Supplementary Note: Sequential residue replacements in a helical minibinder against the SipL SPOCS domain

The target is the SipL SPOCS domain-containing protein from Erysipelotrichales; the sequence used may be one domain of the full protein. Nothing here has been tested at the bench: the structures are modelled, and so is every effect on binding.

Target sequence: MLINQNELEKLCKYLYPKLFDYKDIVLNNLEIKIDNYIHIKANLNYYNIDTKLKAIARIRVENEIIIDIKGVIKYGIINLDLNKVLKETVKDIPYLVINDESIIIDNEYIKDIKLKDEYVSIELK

Starting minibinder, 88 residues: NKLSIDEIAGKIQLIGQLKLMKKPLEKGPSVGFIEIIVEKMEKNENEQTKEFIKQLKKLVKELKKNPDKKEELRKSFIEYIKEELKKQ

A model of the two together, with the target as the first chain:
């Protein structure tokens, strides 16, 4: 299954409010660019503050899905570490584990994920 | 007396921090998120911001000790922010 950059942006925008019912964290805009990495830029409202997220990620598929990610959250005038904010934000979601460098997600259905220029390739089990 | 460039920059930073914290305290994000912000403010602390940062650290400690008083503590601190903004 092949998903291009625009399709991935639309899918993430559609899924975000359905998977994460955070009334005070609203995704306003999302830009995704794909080469050998995923480049993410987002505009959010995070507890009434206009917030900008900038990140770069890689995906590895093992027994778990591992997203190696780093970035910065500009919270008003202050830059915060992305992984610290993510860890605090999703601390009560049991299928997500956030450490200093990675997001780890339970994997039941995915055999492989490959990043190509301008698309992602997903192989199901 | 005239304020130095450092004193003017510090006052601007203080006003920015006071305004920044008012909105999230009204909405009630987790104390862990507030603590992340305070740790970043501490790294750029100066003579003008140090008392505000001290009061924020005190708020974090009180919120951790008294989770049942969360709303009261946040409202009281918002009033403190309003009074500090009037002084500027």

The starting design lays two helices, joined by a short loop, against a mostly greasy patch of the target. That patch is formed by strand residues Tyr46, Ile49, Tyr75, Ile78 and Leu80, with Val85 on a neighboring helix. Polar and charged target residues surround it: Asp24, Asn48, Lys84 and Glu88. From the binder's first helix, Leu20, Lys23, Pro24 and Lys27 face the strands. Pro29 and Ser30 sit in the loop. From the second helix come Phe33, Ile36, Ile37, Lys40 and Met41. Each variant below is compared with the working design, meaning the best one so far.

1. This variant carries two replacements, Lys27 to Arg and Ile36 to Glu. In the starting design, binder Lys27 forms a salt bridge with target Asp24 and lies along Tyr47 and Asn48, while binder Ile36 nestles against target Leu80, Lys84 and Val85. The pair is computed to be unfavorable, by a wide margin, and the starting design remains the working design. The model cannot place this variant with confidence, so its new contacts are unknown. A likely contributor is the charge that Glu36 brings to a greasy spot, though the two replacements are not separated.

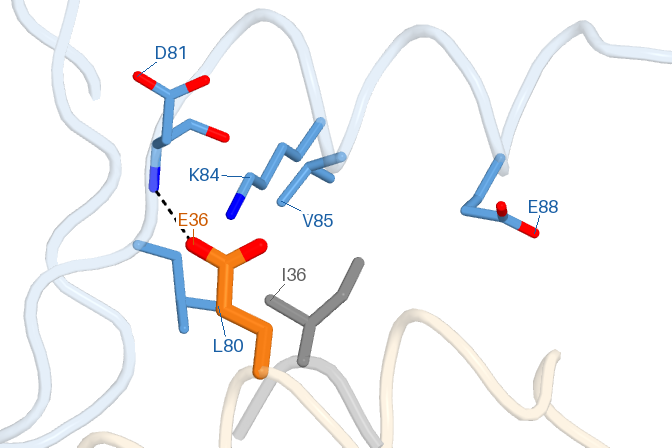
Ile36 to Glu on the binder, with the old side chain in gray, the new one in orange and target residues, including Leu80, Lys84 and Val85, in blue. Dashes in these pictures mark polar contacts in a single prediction; some don't hold up in repeat predictions, and the text doesn't count them.

2. Here the single replacement is Phe33 to Val. Binder Phe33 reaches target Tyr46, Tyr75, Leu80 and Val85, the broadest set of contacts in the starting interface. A large predicted loss follows, and Phe33 stays. No trustworthy placement emerges for Val33. Valine is still hydrophobic but smaller and not aromatic, so it probably fills too little of this site.

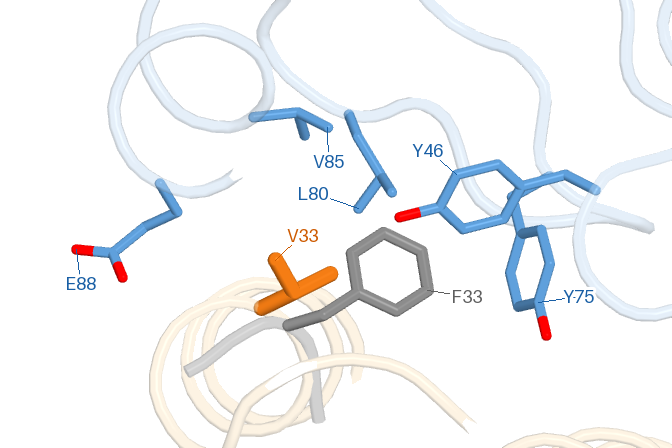
Phe33 to Val on the binder, beside target Tyr46, Tyr75, Leu80 and Val85.

3. Ile36 to Glu is combined with Lys40 to Arg. Binder Ile36 contacts target Leu80, Lys84 and Val85; one turn along, binder Lys40 rests its side chain on target Ile78 and Leu80. The combination is computed to be strongly unfavorable and is not kept. Its binding pose is too uncertain to read contacts from. Since arginine preserves the charge of lysine, the acidic residue at 36 is the more suspect change, but this variant cannot prove it.

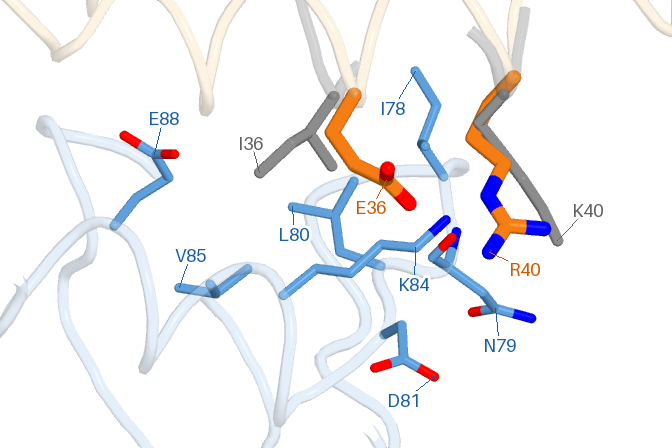
Ile36 to Glu and Lys40 to Arg on the binder, near target Ile78, Leu80, Lys84 and Val85.

4. Two hydrophobic residues are shortened together: Leu20 to Ala and Ile36 to Val. Binder Leu20 packs between target Ile49, Tyr75 and Ile78, and binder Ile36 covers Leu80, Lys84 and Val85. The result is a predicted loss, again large, so both original residues remain. The model offers no reliable position for the variant. Lost hydrophobic contact is a plausible reason, with alanine giving up more of it than valine; the shares of the two changes stay unknown.

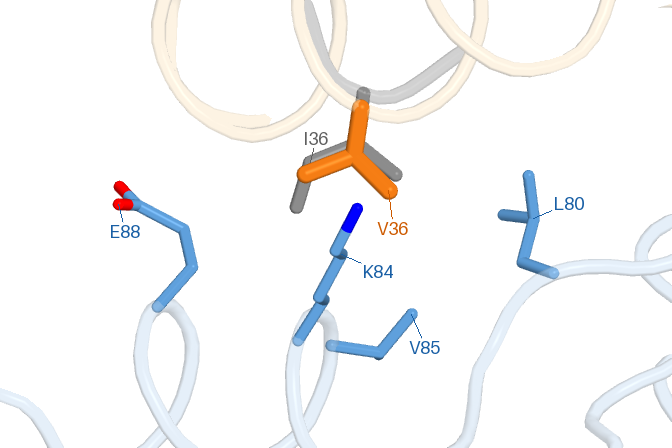
Ile36 to Val on the binder, with target Leu80, Lys84 and Val85.

5. The replacements are Gly32 to Ala and Ile36 to Thr. Binder Gly32, at the start of the second helix, only grazes target Glu88, whereas binder Ile36 sits firmly against Leu80, Lys84 and Val85. This variant is computed to be unfavorable to a large degree, leaving the working design unchanged. How it would sit on the target is unclear. Threonine puts a polar hydroxyl where isoleucine was wholly greasy, which may be part of the cause, but a contribution from Ala32 cannot be excluded.

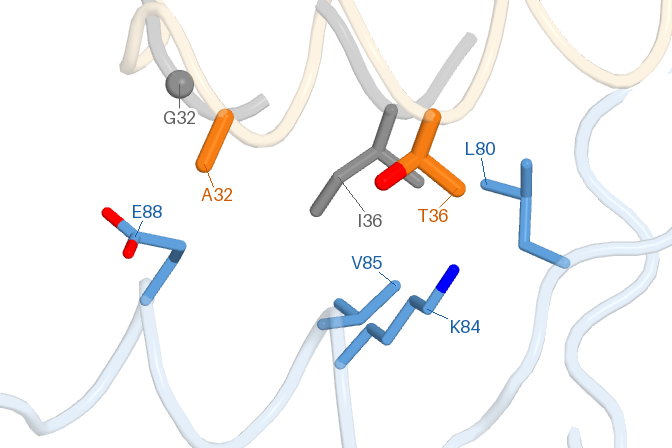
Gly32 to Ala and Ile36 to Thr on the binder, near target Leu80, Lys84, Val85 and Glu88.

6. Gly32 to Tyr is tried alone. The glycine has no side chain and makes only slight contact with target Glu88. Swapping in tyrosine brings a large predicted loss, and Gly32 is retained. The model does not settle on a pose. Tyrosine is far bulkier than glycine, so crowding where the second helix approaches the target is a reasonable guess.

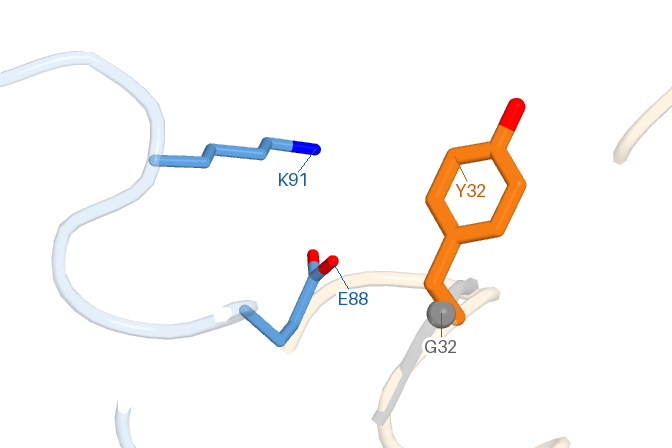
Gly32 to Tyr on the binder, with target Glu88 and Lys91.

7. Phe33 to Asp changes the aromatic residue that touches target Tyr46, Tyr75, Leu80 and Val85. The replacement is computed to be highly unfavorable and is dropped. Its placement on the target is not dependable. Aspartate is small and negatively charged, and it would probably pay a cost for being buried among these largely hydrophobic neighbors without a positive partner to offset it.

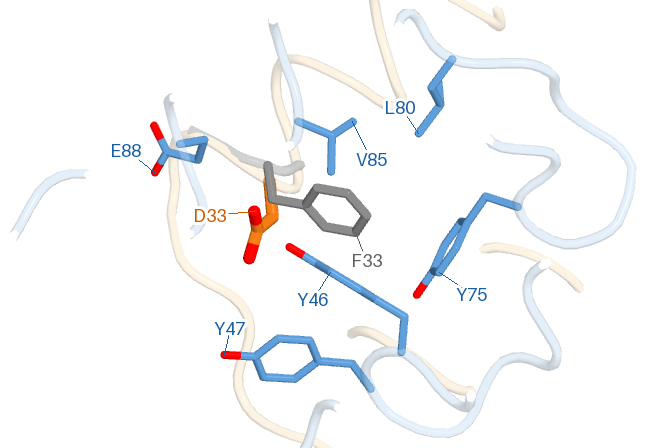
Phe33 to Asp on the binder, laid onto the earlier design's pose, with target Tyr46, Tyr75, Leu80 and Val85.

8. Leu20 to His and Lys40 to Leu are made together. Binder Leu20 contacts target Ile49, Tyr75 and Ile78; binder Lys40 lies over Ile78 and Leu80. For the pair, the model gives a predicted loss of large size, and neither change is carried forward. New contacts cannot be assigned. Histidine is more polar than leucine and suits a greasy pocket less well, which may matter here, but the effect of Leu40 is not isolated.

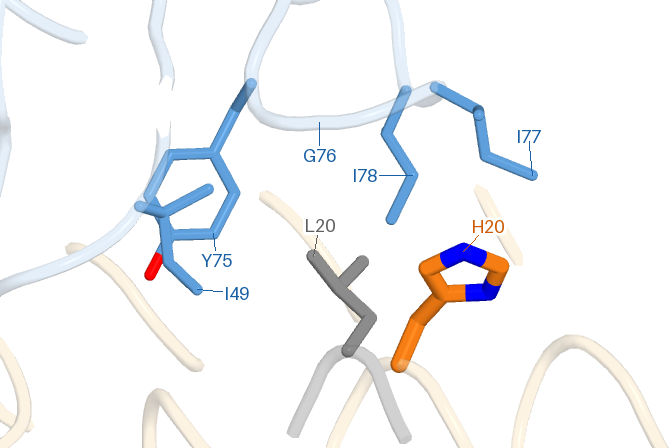
Leu20 to His on the binder, beside target Ile49, Tyr75 and Ile78.

9. In the loop between the helices, Pro29 is replaced: Pro29 to Phe. The proline packs against target Tyr47. Although phenylalanine offers an aromatic ring to a tyrosine, the variant is computed to be unfavorable, and heavily so; Pro29 stays. Its pose cannot be trusted. The larger side chain may simply not fit in this tight connection.

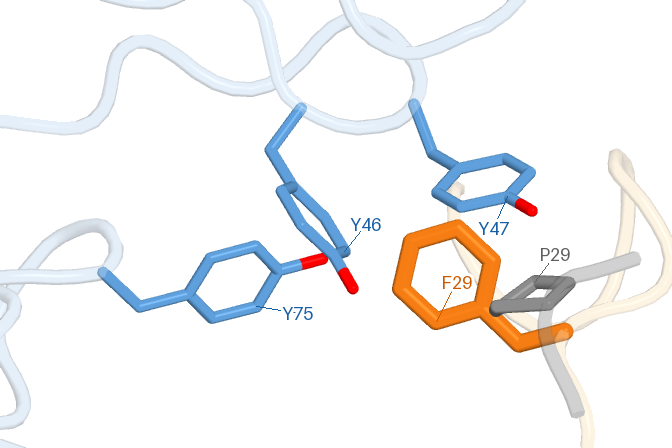
Pro29 to Phe on the binder, near target Tyr46, Tyr47 and Tyr75.

10. Ile37 to Ser alters a second-helix residue that rests on target Tyr75. A large predicted loss results, and the isoleucine is kept. As modelled, the variant has no well-defined seat on the target. Serine is both smaller and more polar than isoleucine, so weaker hydrophobic contact with the tyrosine is the probable reason.

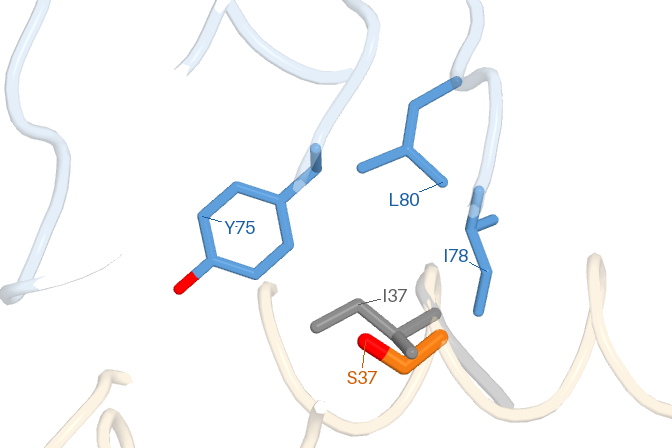
Ile37 to Ser on the binder, laid onto the earlier design's pose, with target Tyr75, Ile78 and Leu80.

11. Pro24 to Ala acts on the first helix, where the proline packs on target Ile49. This replacement is computed to be favorable by a wide margin, and Ala24 enters the working design. Ala24 itself makes only light contact with target Tyr47, Ile49 and Tyr75. Elsewhere, the backbone of binder Lys23 now hydrogen-bonds to target Asn48, binder Phe33 also reaches Tyr47, and binder Lys40 also meets Asn79. The salt bridge from binder Lys27 to target Asp24 disappears. The smaller residue may let the helix settle better, with the benefit arising mainly around position 24.

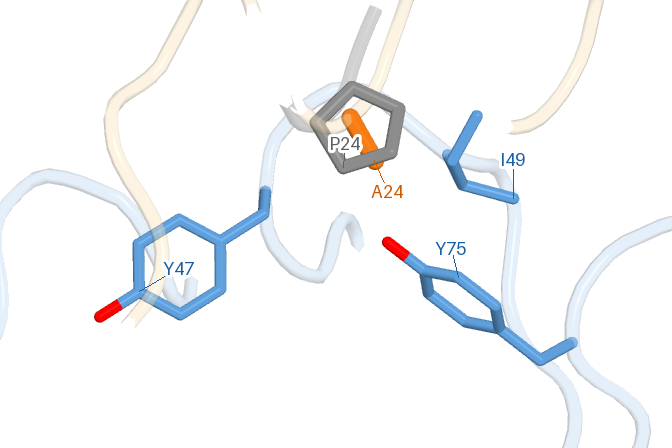
Pro24 to Ala on the binder, with target Tyr47, Ile49 and Tyr75.

12. Phe33 to Asp is now tried with Ala24 in place. Binder Phe33 contacts target Tyr46, Tyr47, Tyr75, Leu80 and Val85. The outcome is a large predicted loss, so the working design keeps its phenylalanine. The model loses confidence in how the variant binds. As before Ala24 was added, a charged side chain appears ill-suited to this greasy, aromatic site.

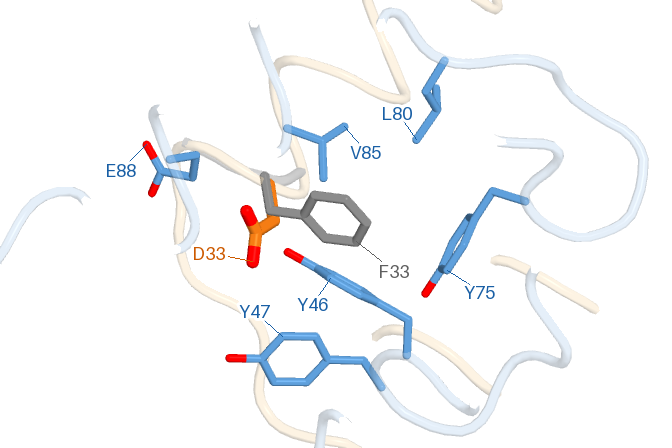
Phe33 to Asp on the binder, laid onto the earlier design's pose, with target Tyr46, Tyr47, Tyr75, Leu80 and Val85.

13. Lys11 to Arg falls on the first helix, at a position with no lasting contact with the target. It is computed to be neutral, and Lys11 is retained. Arg11 makes no steady contact either. Both side chains are long and positively charged, so a negligible effect is unsurprising this far from the interface.

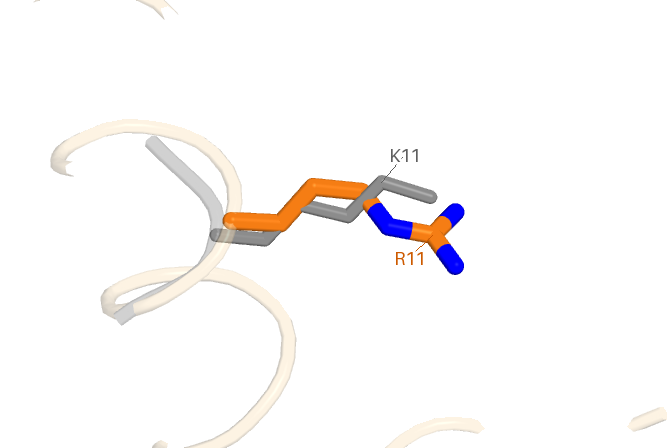
Lys11 to Arg on the binder, where no target residue is close enough to be drawn.

14. Lys23 to Thr changes a first-helix residue whose backbone hydrogen-bonds to target Asn48 and whose side chain packs on Asn48 and Ile49. The predicted loss is plain, though less severe than those that cost the model its pose, and Lys23 stays. Thr23 still packs on both target residues, but the backbone hydrogen bond is gone. That missing bond is the clearest candidate for the cause.

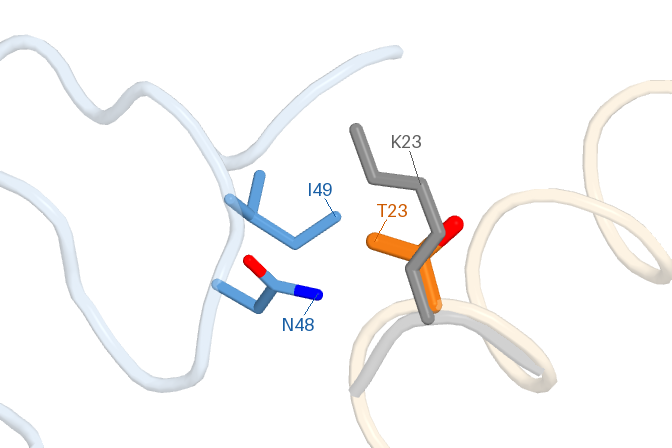
Lys23 to Thr on the binder, beside target Asn48 and Ile49.

15. Ile5 to Pro lies early in the first helix, where the isoleucine has no steady contact with the target. The replacement is computed to be favorable, a plain gain, and Pro5 joins Ala24 in the working design. Pro5 does not touch the target steadily either, so the contacts do not explain the improvement. Any benefit may come through the binder's own structure.

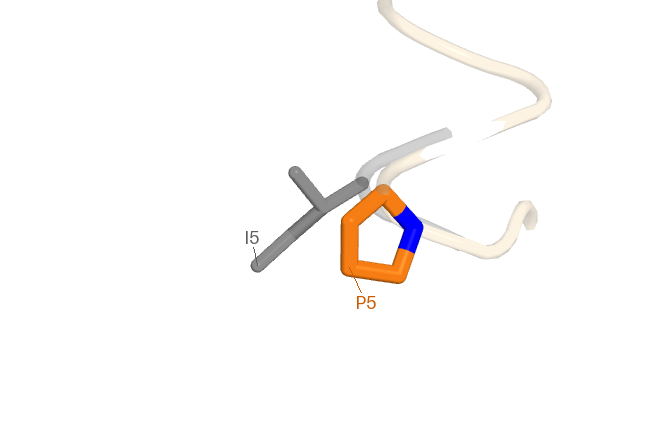
Ile5 to Pro on the binder, where no target residue is close enough to be drawn.

16. Ser30 to Asn and Ile37 to Trp are combined. Binder Ser30 hydrogen-bonds to target Glu88, and binder Ile37 packs on Tyr75. Together they bring a large predicted loss and are set aside. Yet the contacts look fuller in places: Asn30 keeps the hydrogen bond and also packs on Glu88, Trp37 touches Tyr75 and Ile78, and binder Leu20 gains Gly76. Against this, binder Ile36 no longer touches Leu80. The bulk of tryptophan may disturb its neighbors, but the contacts do not fully account for so large a loss.

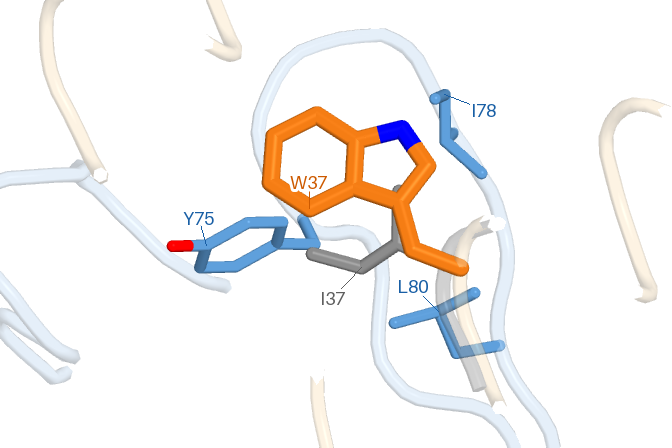
Ile37 to Trp on the binder, with target Tyr75, Ile78 and Leu80.

17. Gln17 to Tyr is paired with Ser30 to Thr. Binder Gln17, on the first helix, has only slight contact with target Ile77, while binder Ser30 hydrogen-bonds to Glu88. The pair is computed to be favorable, a plain gain, and both replacements are carried forward. Tyr17 packs on target Ile77 and Ile78, and Thr30 preserves the hydrogen bond to Glu88. The added aromatic contact is the most visible change and may explain the gain, but the two replacements are not tested apart.

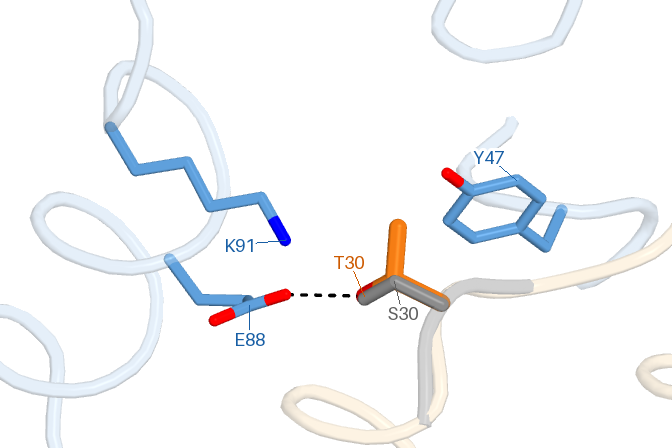
Ser30 to Thr on the binder, near target Tyr47, Glu88 and Lys91.

18. The replacements are Lys27 to Phe and Ile36 to Leu. In the working design, binder Lys27 packs on target Asp24, Tyr47 and Asn48, and binder Ile36 on Leu80, Lys84 and Val85. A large predicted loss follows, and neither is adopted. Phe27 keeps all three contacts of the lysine, but Leu36 loses Leu80. Two polar links also vanish: binder Glu26 to target Asn48, and binder Glu39 to target Lys84. Their loss may weigh heavily, although the share of each replacement is unresolved.

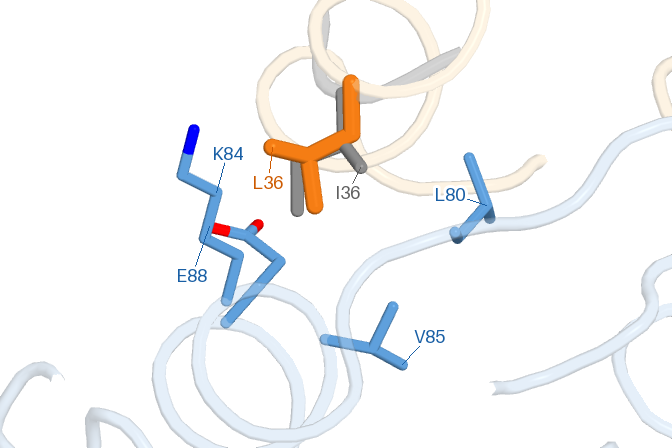
Ile36 to Leu on the binder, with target Leu80, Lys84 and Val85.

The best design is therefore the working design from variant 17. It carries Ile5 to Pro, Gln17 to Tyr, Pro24 to Ala and Ser30 to Thr, and is computed to be far more favorable than the starting design.

Final minibinder: NKLSPDEIAGKIQLIGYLKLMKKALEKGPTVGFIEIIVEKMEKNENEQTKEFIKQLKKLVKELKKNPDKKEELRKSFIEYIKEELKKQ

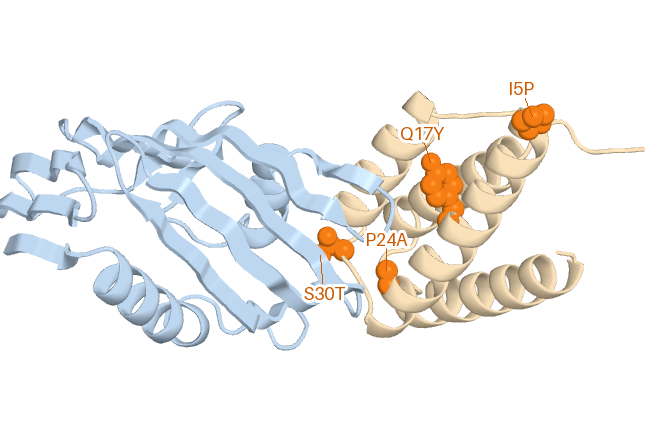
The whole final complex, with the target in pale blue, the binder in pale orange and the side chains that differ from the start shown as orange spheres.

What this target wants from a binder, as far as the predictions show, is a greasy center with a polar rim. Position 33 carries the clearest demand: a large aromatic side chain among target Tyr46, Tyr47, Tyr75, Leu80 and Val85, since valine and aspartate are both predicted to fail there. Position 37 favors a mid-sized hydrophobic residue; serine alone fares badly, and tryptophan does so in company with Asn30. Leucine at 20 and isoleucine at 36 also look well matched to their greasy surroundings, but every replacement there was made alongside another, so that advice is less certain.

Near target Ile49, a small alanine at 24 is strongly favored over proline. Tyrosine at 17 appears useful against Ile77 and Ile78, and threonine at 30 keeps the hydrogen bond to Glu88, though their gain is shared. At the rim, the predictions favor keeping Lys23, with its backbone bond to Asn48, and the links from Glu26 to Asn48 and from Glu39 to Lys84. Lysine at 27 and 40 is the safer choice, with the same doubt about paired changes.

The predictions advise against charge in the greasy center, bulk at Gly32 and a large aromatic residue in place of Pro29. Positions away from the target can be neutral, as at 11, or helpful, as at 5, for reasons the contacts do not reveal.